# Designing a minibinder for stage V sporulation protein G

The target was stage V sporulation protein G from Eubacteriales, and the sequence used may represent a single domain of it.

Target sequence: MEITNIKVRPVEGMPRLKAYASIVLDNQLAINDMMVIQTDHGLCVEFPKTKRVKKAGWELVAPLNRKTRYGMQTQILEAYRSTTENKIA

Starting binder: ESAGERRERYDRILERHFALLASRRVVRRAARSPRSKLRLIARLTRELARIMARNGFPGASRDSVQVGVEMQMVRYLRQ

The two are predicted to dock like this:
């Protein structure tokens, strides 16, 4: 399972919320409404969460293990940095 | 209560109380300048952190509450 596309939509003027992001897995499945968040320990990625679906899910889509979550986070953060840190030539 | 149910309750309480503390008009007015926007975020974060602590989240970090405030502001500004 590979990320085959990443889109980052920067959010201006917010101290913690830095971007929304979407990814495509294996050119077949999209995950939307991910977020890039500034923390005291650096940038991290939050996966989409349900507000109104009351079954068992509170993340609509979630990695099933830490390695998968970290790998996805790393790729999304690299794309975010590419998109937003071009102010220095 | 599972971790997922706890997080959903956190989000619901934060969203509900944000709506009680700020209107769409208030958010739009504050967003007209960067300084007033940051002041509103800081104020709402302090107030919501107290509310979250009283509602069973005494360990909720200011950072997590602030992200929630910022999410609600973005939603209000886009509608």
């Amino acid at each position: 399972m590979e990320i085959t596309n990443i889109k980052v939509r920067p959010v201006e003027g917010m101290p913690r919320l830095k971007a929304y992001a979407s990814i495509v897995l294996d050119n077949q499945l999209a995950i939307n409404d991910m977020m890039v968040i500034q923390t005291d320990h650096g940038l991290c990625v939050e996966f989409p969460k349900t507000k109104r679906v009351k079954k068992a899910g509170w993340e609509l889509v979630a990695p099933l293990n830490r390695k998968t979550r970290y790998g996805m986070q790393t790729q999304i953060l690299e794309a975010y940095r590419s998109t937003t840190e071009n102010k220095i030539a | 209560e599972s971790a997922g149910e706890r997080r959903e309750r956190y989000d619901r309480i934060l969203e509900r109380h944000f709506a009680l503390l700020a209107s769409r008009r208030v958010v739009r007015r504050a967003a007209r300048s960067p300084r007033s926007k940051l002041r509103l975020i800081a104020r709402l974060t302090r107030e919501l952190a107290r509310i979250m602590a009283r509602n069973g989240f005494p360990g909720a970090s200011r950072d997590s509450v602030q992200v929630g405030v910022e999410m609600q502001m973005v939603r209000y500004l886009r509608q």

The site combined strand and loop residues of the target. Strands contributed Arg9, Tyr20, Met35, Ile37 and Gln38, while loops supplied the stretch from Val11 to Leu17, along with Asp40, Lys51, Val53, Ala56 and Gly57. All structures and binding effects described here were computed, and none was measured.

The binder was a helical protein of 79 residues that initially had no reliably predicted position on the target. Each trial made one or more substitutions in the best design so far and was compared with it.

## The binder's outer helices

Trial 1 combined R7T in helix 1 with V67P in helix 4 and was predicted to be deleterious. Neither version docked convincingly, so contacts could not explain the loss. Proline lacks the backbone NH that a helix needs and may have distorted helix 4, although the substitutions were not separated.

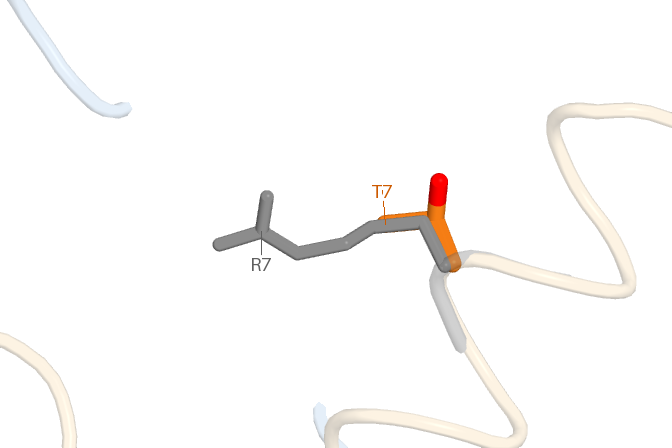
R7T, with the old binder laid onto the new pose and no target residue near enough to draw; close-ups show old side chains in gray, new ones in orange and target residues in blue. These views use one predicted model apiece and draw its polar contacts as dashes; the discussion ignores those that don't recur across predictions.

In trial 2, E8D in helix 1 was predicted to be neutral. Aspartate kept the negative charge on a shorter side chain, and the binder's placement remained uncertain.

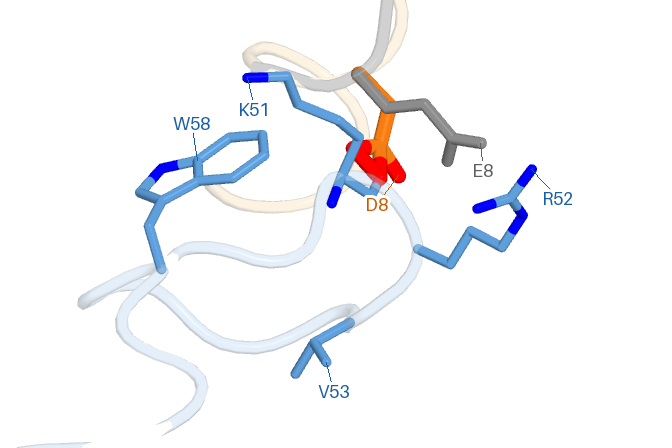
E8D near target Lys51, Arg52, Val53 and Trp58, with the old binder overlaid on the new pose.

With E15Q, K37W and M71L, trial 3 was expected to be a weaker binder. It removed charges from helices 1 and 3 and put a branched side chain in helix 4. Without a dependable model of the complex, the loss could not be traced to any of these.

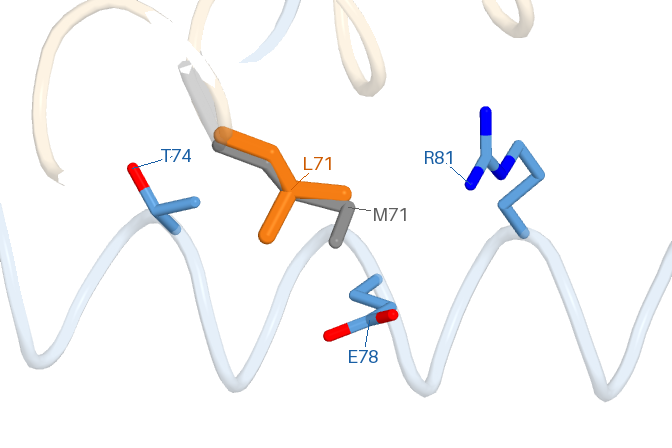
M71L near target Thr74, Glu78 and Arg81, with the old binder overlaid on the new pose.

Trial 4 introduced S2W in the N-terminal loop, plus G4I and D11A in helix 1, and predicted binding was essentially unchanged. Making this end more hydrophobic did not establish a defined interface.

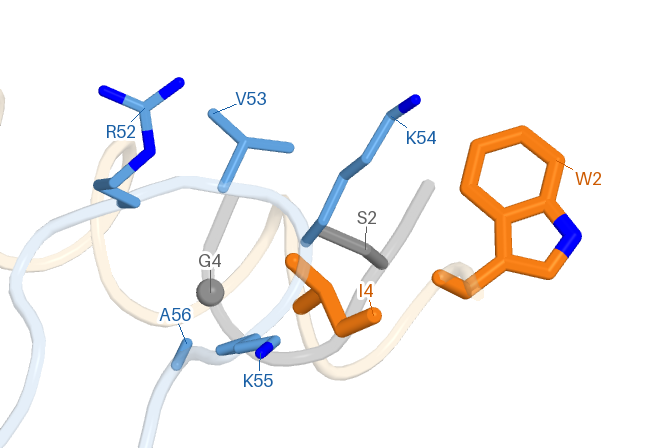
G4I and S2W near target residues Arg52 to Ala56, with the old binder overlaid on the new pose.

R78V, in trial 5, was also computed to be neutral. Trading a long cationic side chain for a small hydrophobic one near the end of helix 4 left the docking unresolved.

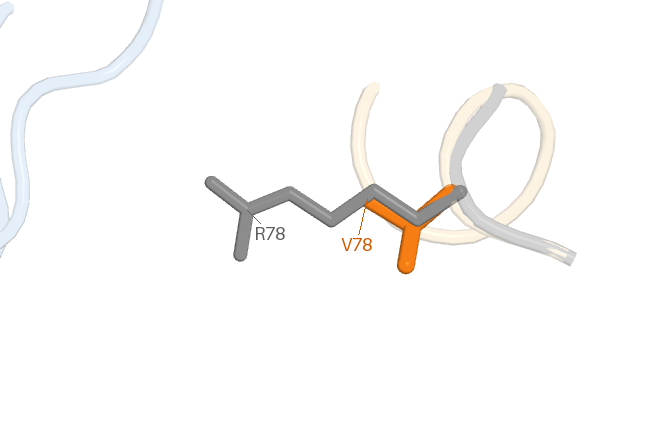
R78V, with the old binder overlaid on the new pose and no target residue close enough to show.

Trial 6 brought together E8I and R12Y in helix 1 and E70L in helix 4, a combination computed to be unfavorable. Three charged residues gave way to largely hydrophobic ones, but there were no trustworthy contacts to show which mattered.

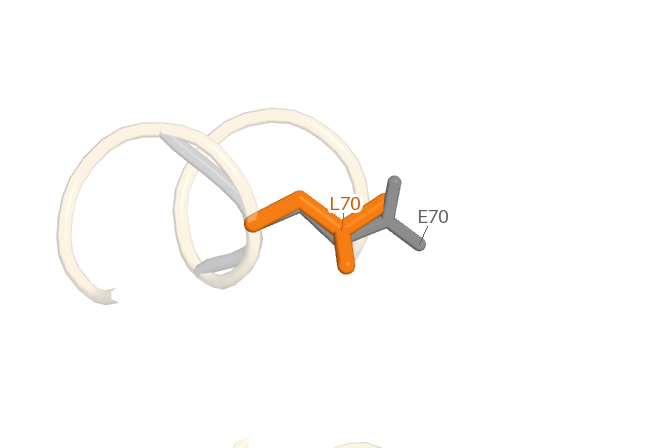
E70L, with the old binder overlaid on the new pose and no target residue within drawing range.

In trial 7, E8A and R78M were predicted to be neutral. Removing a negative charge from helix 1 and a positive one from helix 4 preserved the net charge, and the binder still had no settled position.

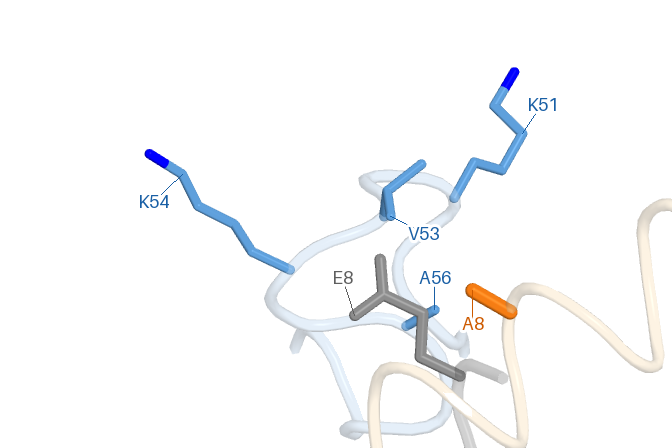
E8A beside target Lys51, Val53, Lys54 and Ala56.

## Helix 3 and its neighbors

Trial 8, carrying L38V and I41V in helix 3 and Q66M in helix 4, was predicted to bind more weakly. The uncertain docking offered no explanation. Valine is smaller than either residue it replaced and less suited to a helix, so the binder's own fold may have suffered.

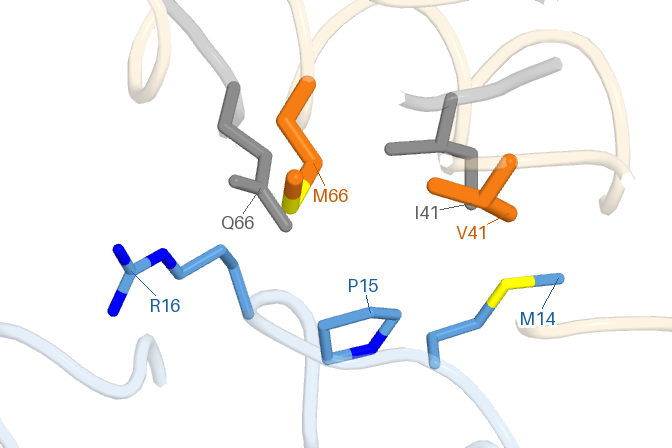
Q66M and I41V beside target Met14, Pro15 and Arg16.

V67A alone, in trial 9, was predicted to be deleterious. No contacts could be assigned, but alanine suits helices well, so the loss of hydrophobic bulk was a likelier cause than helix distortion. The proline in trial 1 had also removed this branched side chain.

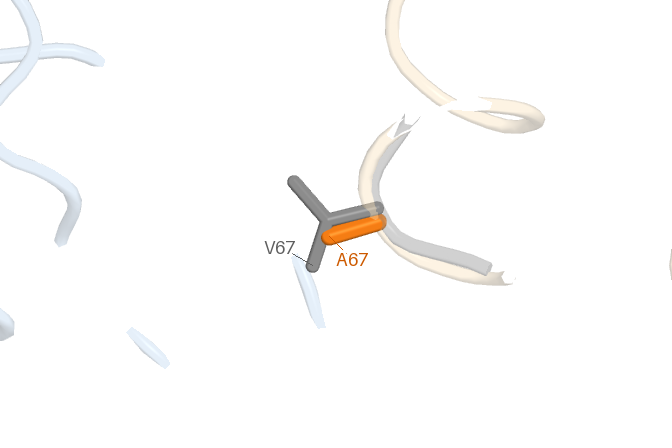
V67A, with the old binder overlaid on the new pose and no target residue near enough to draw.

Trial 10 paired L38N in helix 3 with L77W in helix 4 and was computed to be unfavorable. Again no reliable complex emerged. Both trials that replaced Leu38 had fared poorly, hinting at a need for leucine there, though neither changed it alone.

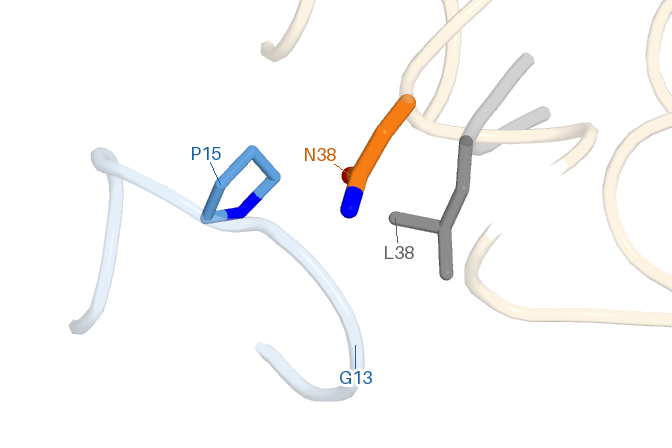
L38N beside target Gly13 and Pro15.

In trial 11, R7Q in helix 1 and R75F in helix 4 made little difference to predicted binding. Losing these positive charges did not resolve the binder's placement, and the starting sequence remained the best design so far.

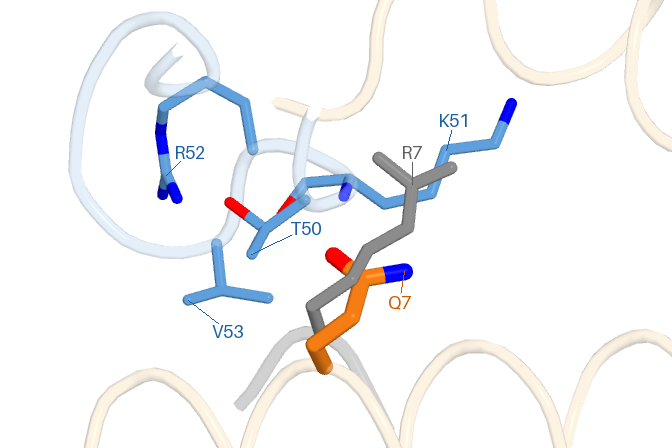
R7Q near target Thr50, Lys51, Arg52 and Val53, with the old binder overlaid on the new pose.

## Helix 4 and the target's strands

Trial 12 made S64R and M71I, both in helix 4, and was expected to be a far stronger binder. A well-defined complex appeared, in which binder Arg64 formed a salt bridge with target Glu46 and binder Ile71 lay against target Met35.

Arginine offered reach and charge that serine lacked, while isoleucine presented a stiffer hydrophobic surface than methionine. Either could have helped fix the helix in place, and neither was tested alone. The leucine tried at position 71 in trial 3 came with other changes and gave no clean comparison. Both substitutions were carried forward.

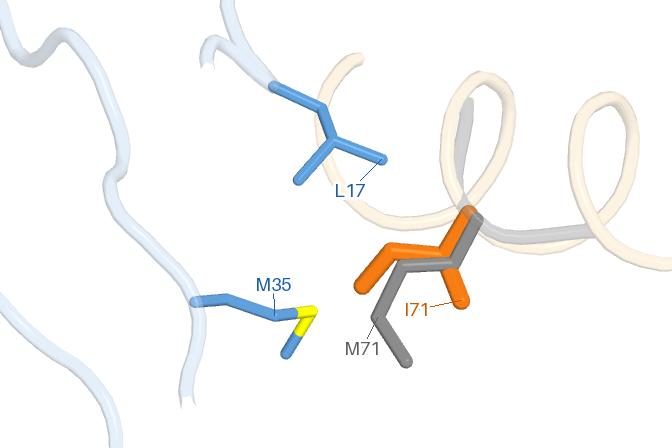
M71I beside target Leu17 and Met35.

In trial 13, V74F, about one turn further along helix 4, was predicted to be beneficial. Binder Val74 had touched target Leu17 and Tyr20; phenylalanine kept those contacts and also reached target Val11. The larger ring probably covered this hydrophobic patch, where loop meets strand, more completely. As the only change, V74F accounted for the predicted gain, and it was retained.

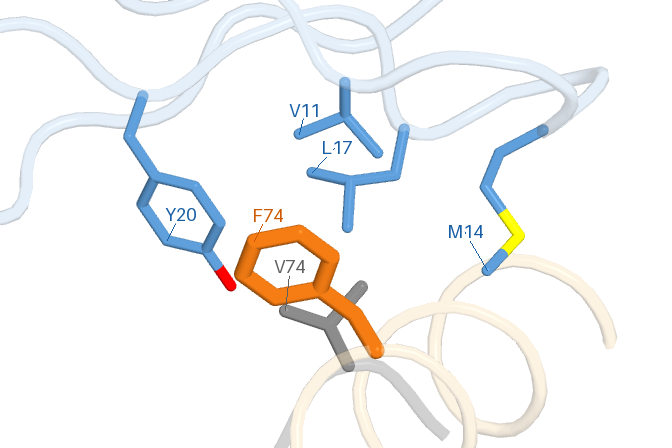
V74F beside target Val11, Met14, Leu17 and Tyr20.

## The target's loops

Trial 14 combined E8Y and L14F in helix 1 with R78S in helix 4, and the modelled interface improved. Binder Glu8 had rested against target Ala56, whereas Tyr8 met both Ala56 and Val53. An aromatic ring plausibly suited these nonpolar residues better than a carboxylate did. Earlier replacements at position 8 had brought no gain, but none was aromatic and all were made in poorly docked designs.

Positions 14 and 78 made no persistent contact with the target before or after. Tyr8 was therefore the most visible explanation, although indirect effects of the others could not be excluded. All three were kept.

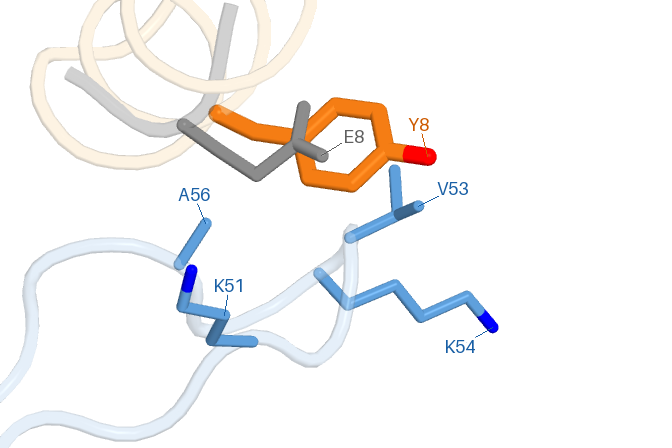
E8Y beside target Lys51, Val53, Lys54 and Ala56.

Trial 15, with V26I in helix 2 and G68L and E70D in helix 4, was predicted to be neutral. Positions 26 and 68 had no lasting contact with the target in either form. Binder Glu70 had lain against target Met14, Pro15 and Arg16 and hydrogen-bonded to the backbone of Arg16 and Leu17. The shorter Asp70 preserved those bonds but exchanged its contact with Pro15 for one with Leu17.

Meanwhile, binder Ile41 and Gln66 moved against target Pro15, and Gln66 gained a hydrogen bond to target Arg16. The new contacts may simply have compensated for the lost one, and the substitutions were not adopted.

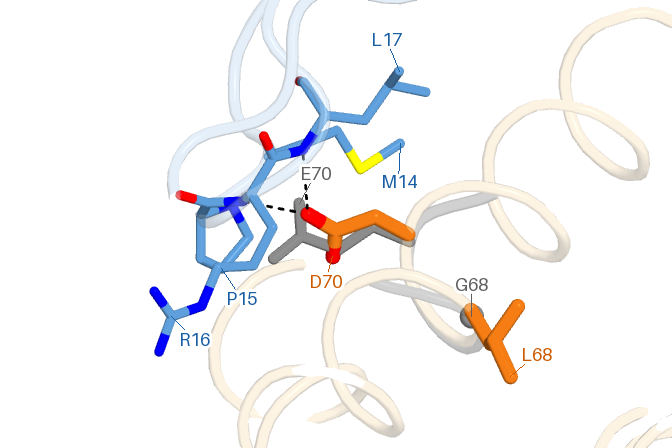
E70D and G68L beside target Met14, Pro15, Arg16 and Leu17.

Trial 16 joined E70D to K37R in helix 3 and G59D in a loop, and predicted binding again held about level. Asp70, Ile41 and Gln66 repeated the contacts just described, suggesting that either acid could hold the target loop's backbone. Binder Lys37 had hydrogen-bonded to the backbone of target Glu12 and touched Met14; arginine lost both interactions and met Gly13 instead. Position 59 stayed clear of the target. The best design so far was unchanged.

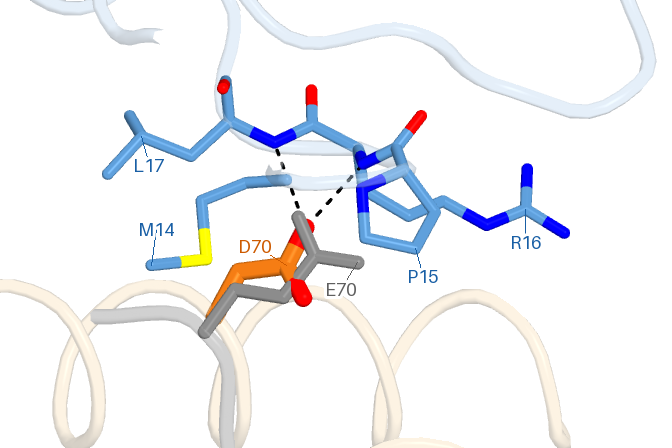
E70D beside target residues Met14 to Leu17.

With R7P and E15L in helix 1, trial 17 was predicted to bind far more weakly. Binder Arg7 had lain along target Ala56 and Gly57, and binder Glu15 had formed a salt bridge with target Lys51. Neither replacement maintained contact with the target. Leucine could not pair with a charge, and proline may have disturbed the helix as well as removing a long side chain. Their shares of the loss were unknown, and both were discarded.

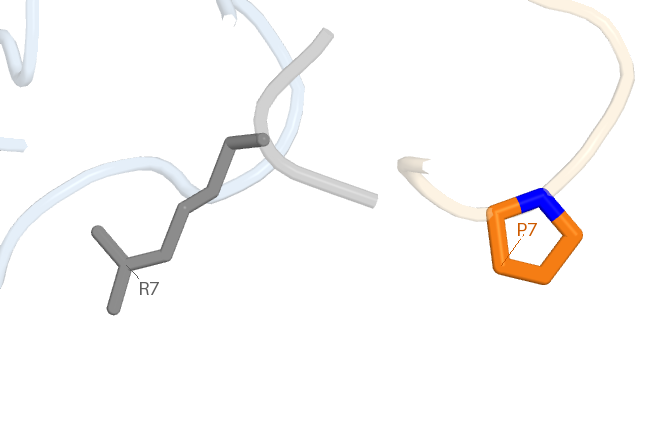
R7P, with the old binder overlaid on the new pose and no target residue close enough to show.

Trial 18 combined K37R with the loop substitution P58A and was computed to be unfavorable. As in trial 16, Arg37 touched target Gly13 in place of lysine's interactions with Glu12 and Met14. Position 58 did not engage the target either way. Because K37R had also appeared in a neutral trial, it could not simply be blamed: the rearrangement around Asp70 may have offset it there, or losing Pro58 may have loosened the binder's loop here. Neither substitution was kept.

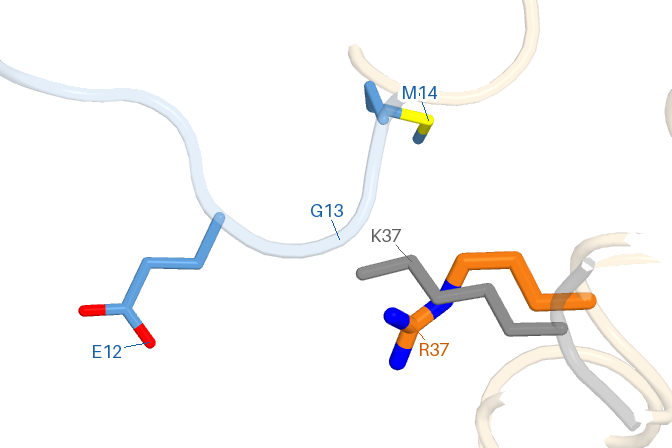
K37R beside target Glu12, Gly13 and Met14.

## The interface as a whole

The best design overall came from trial 14 and carried E8Y, L14F, S64R, M71I, V74F and R78S. It had a confidently modelled interface and was expected to be a far stronger binder than the starting sequence.

Final binder: ESAGERRYRYDRIFERHFALLASRRVVRRAARSPRSKLRLIARLTRELARIMARNGFPGASRDRVQVGVEIQMFRYLSQ

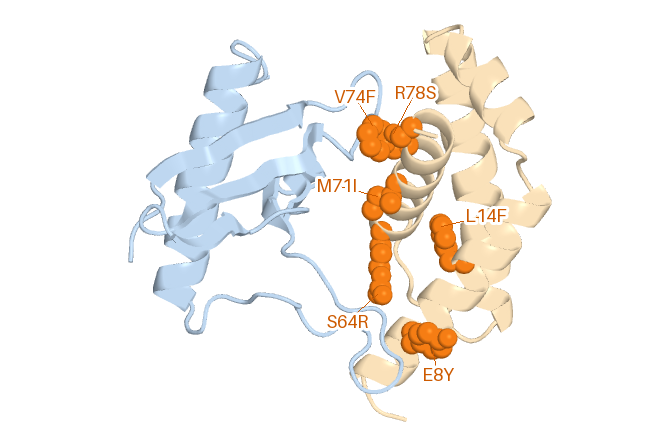
The whole final complex, with the target pale blue, the binder pale orange and side chains that differ from the start as orange spheres.

The predictions favored a hydrophobic face on binder helix 4: Val67 against target Arg16 and Ile37, Ile71 against Met35, and an aromatic ring at position 74 over Val11, Leu17 and Tyr20. Arg64 arrived with the largest predicted gain, but its salt bridge was not among the final design's contacts, leaving its role uncertain.

At the target loop from Glu12 to Leu17, the models favored an acid at binder position 70, either glutamate or aspartate, to accept backbone hydrogen bonds. Binder Asp63 paired with target Arg16, Gln66 lay against that same arginine, Leu38 covered Pro15, and Lys37 reached the backbone of Glu12. On helix 1, they favored a long side chain at position 7 beside target Ala56 and Gly57, probably an aromatic one at position 8 beside Val53, and an acid at position 15 opposite Lys51.

The predictions argued against shrinking Val67 and, less directly, against prolines within the contacting helices, replacing Leu38 or removing the charge of Glu15. Like charges also remained close together, binder Asp63 near target Asp40 and binder Arg75 near target Lys51, but whether relieving them would improve predicted binding was not tested in a well-docked design.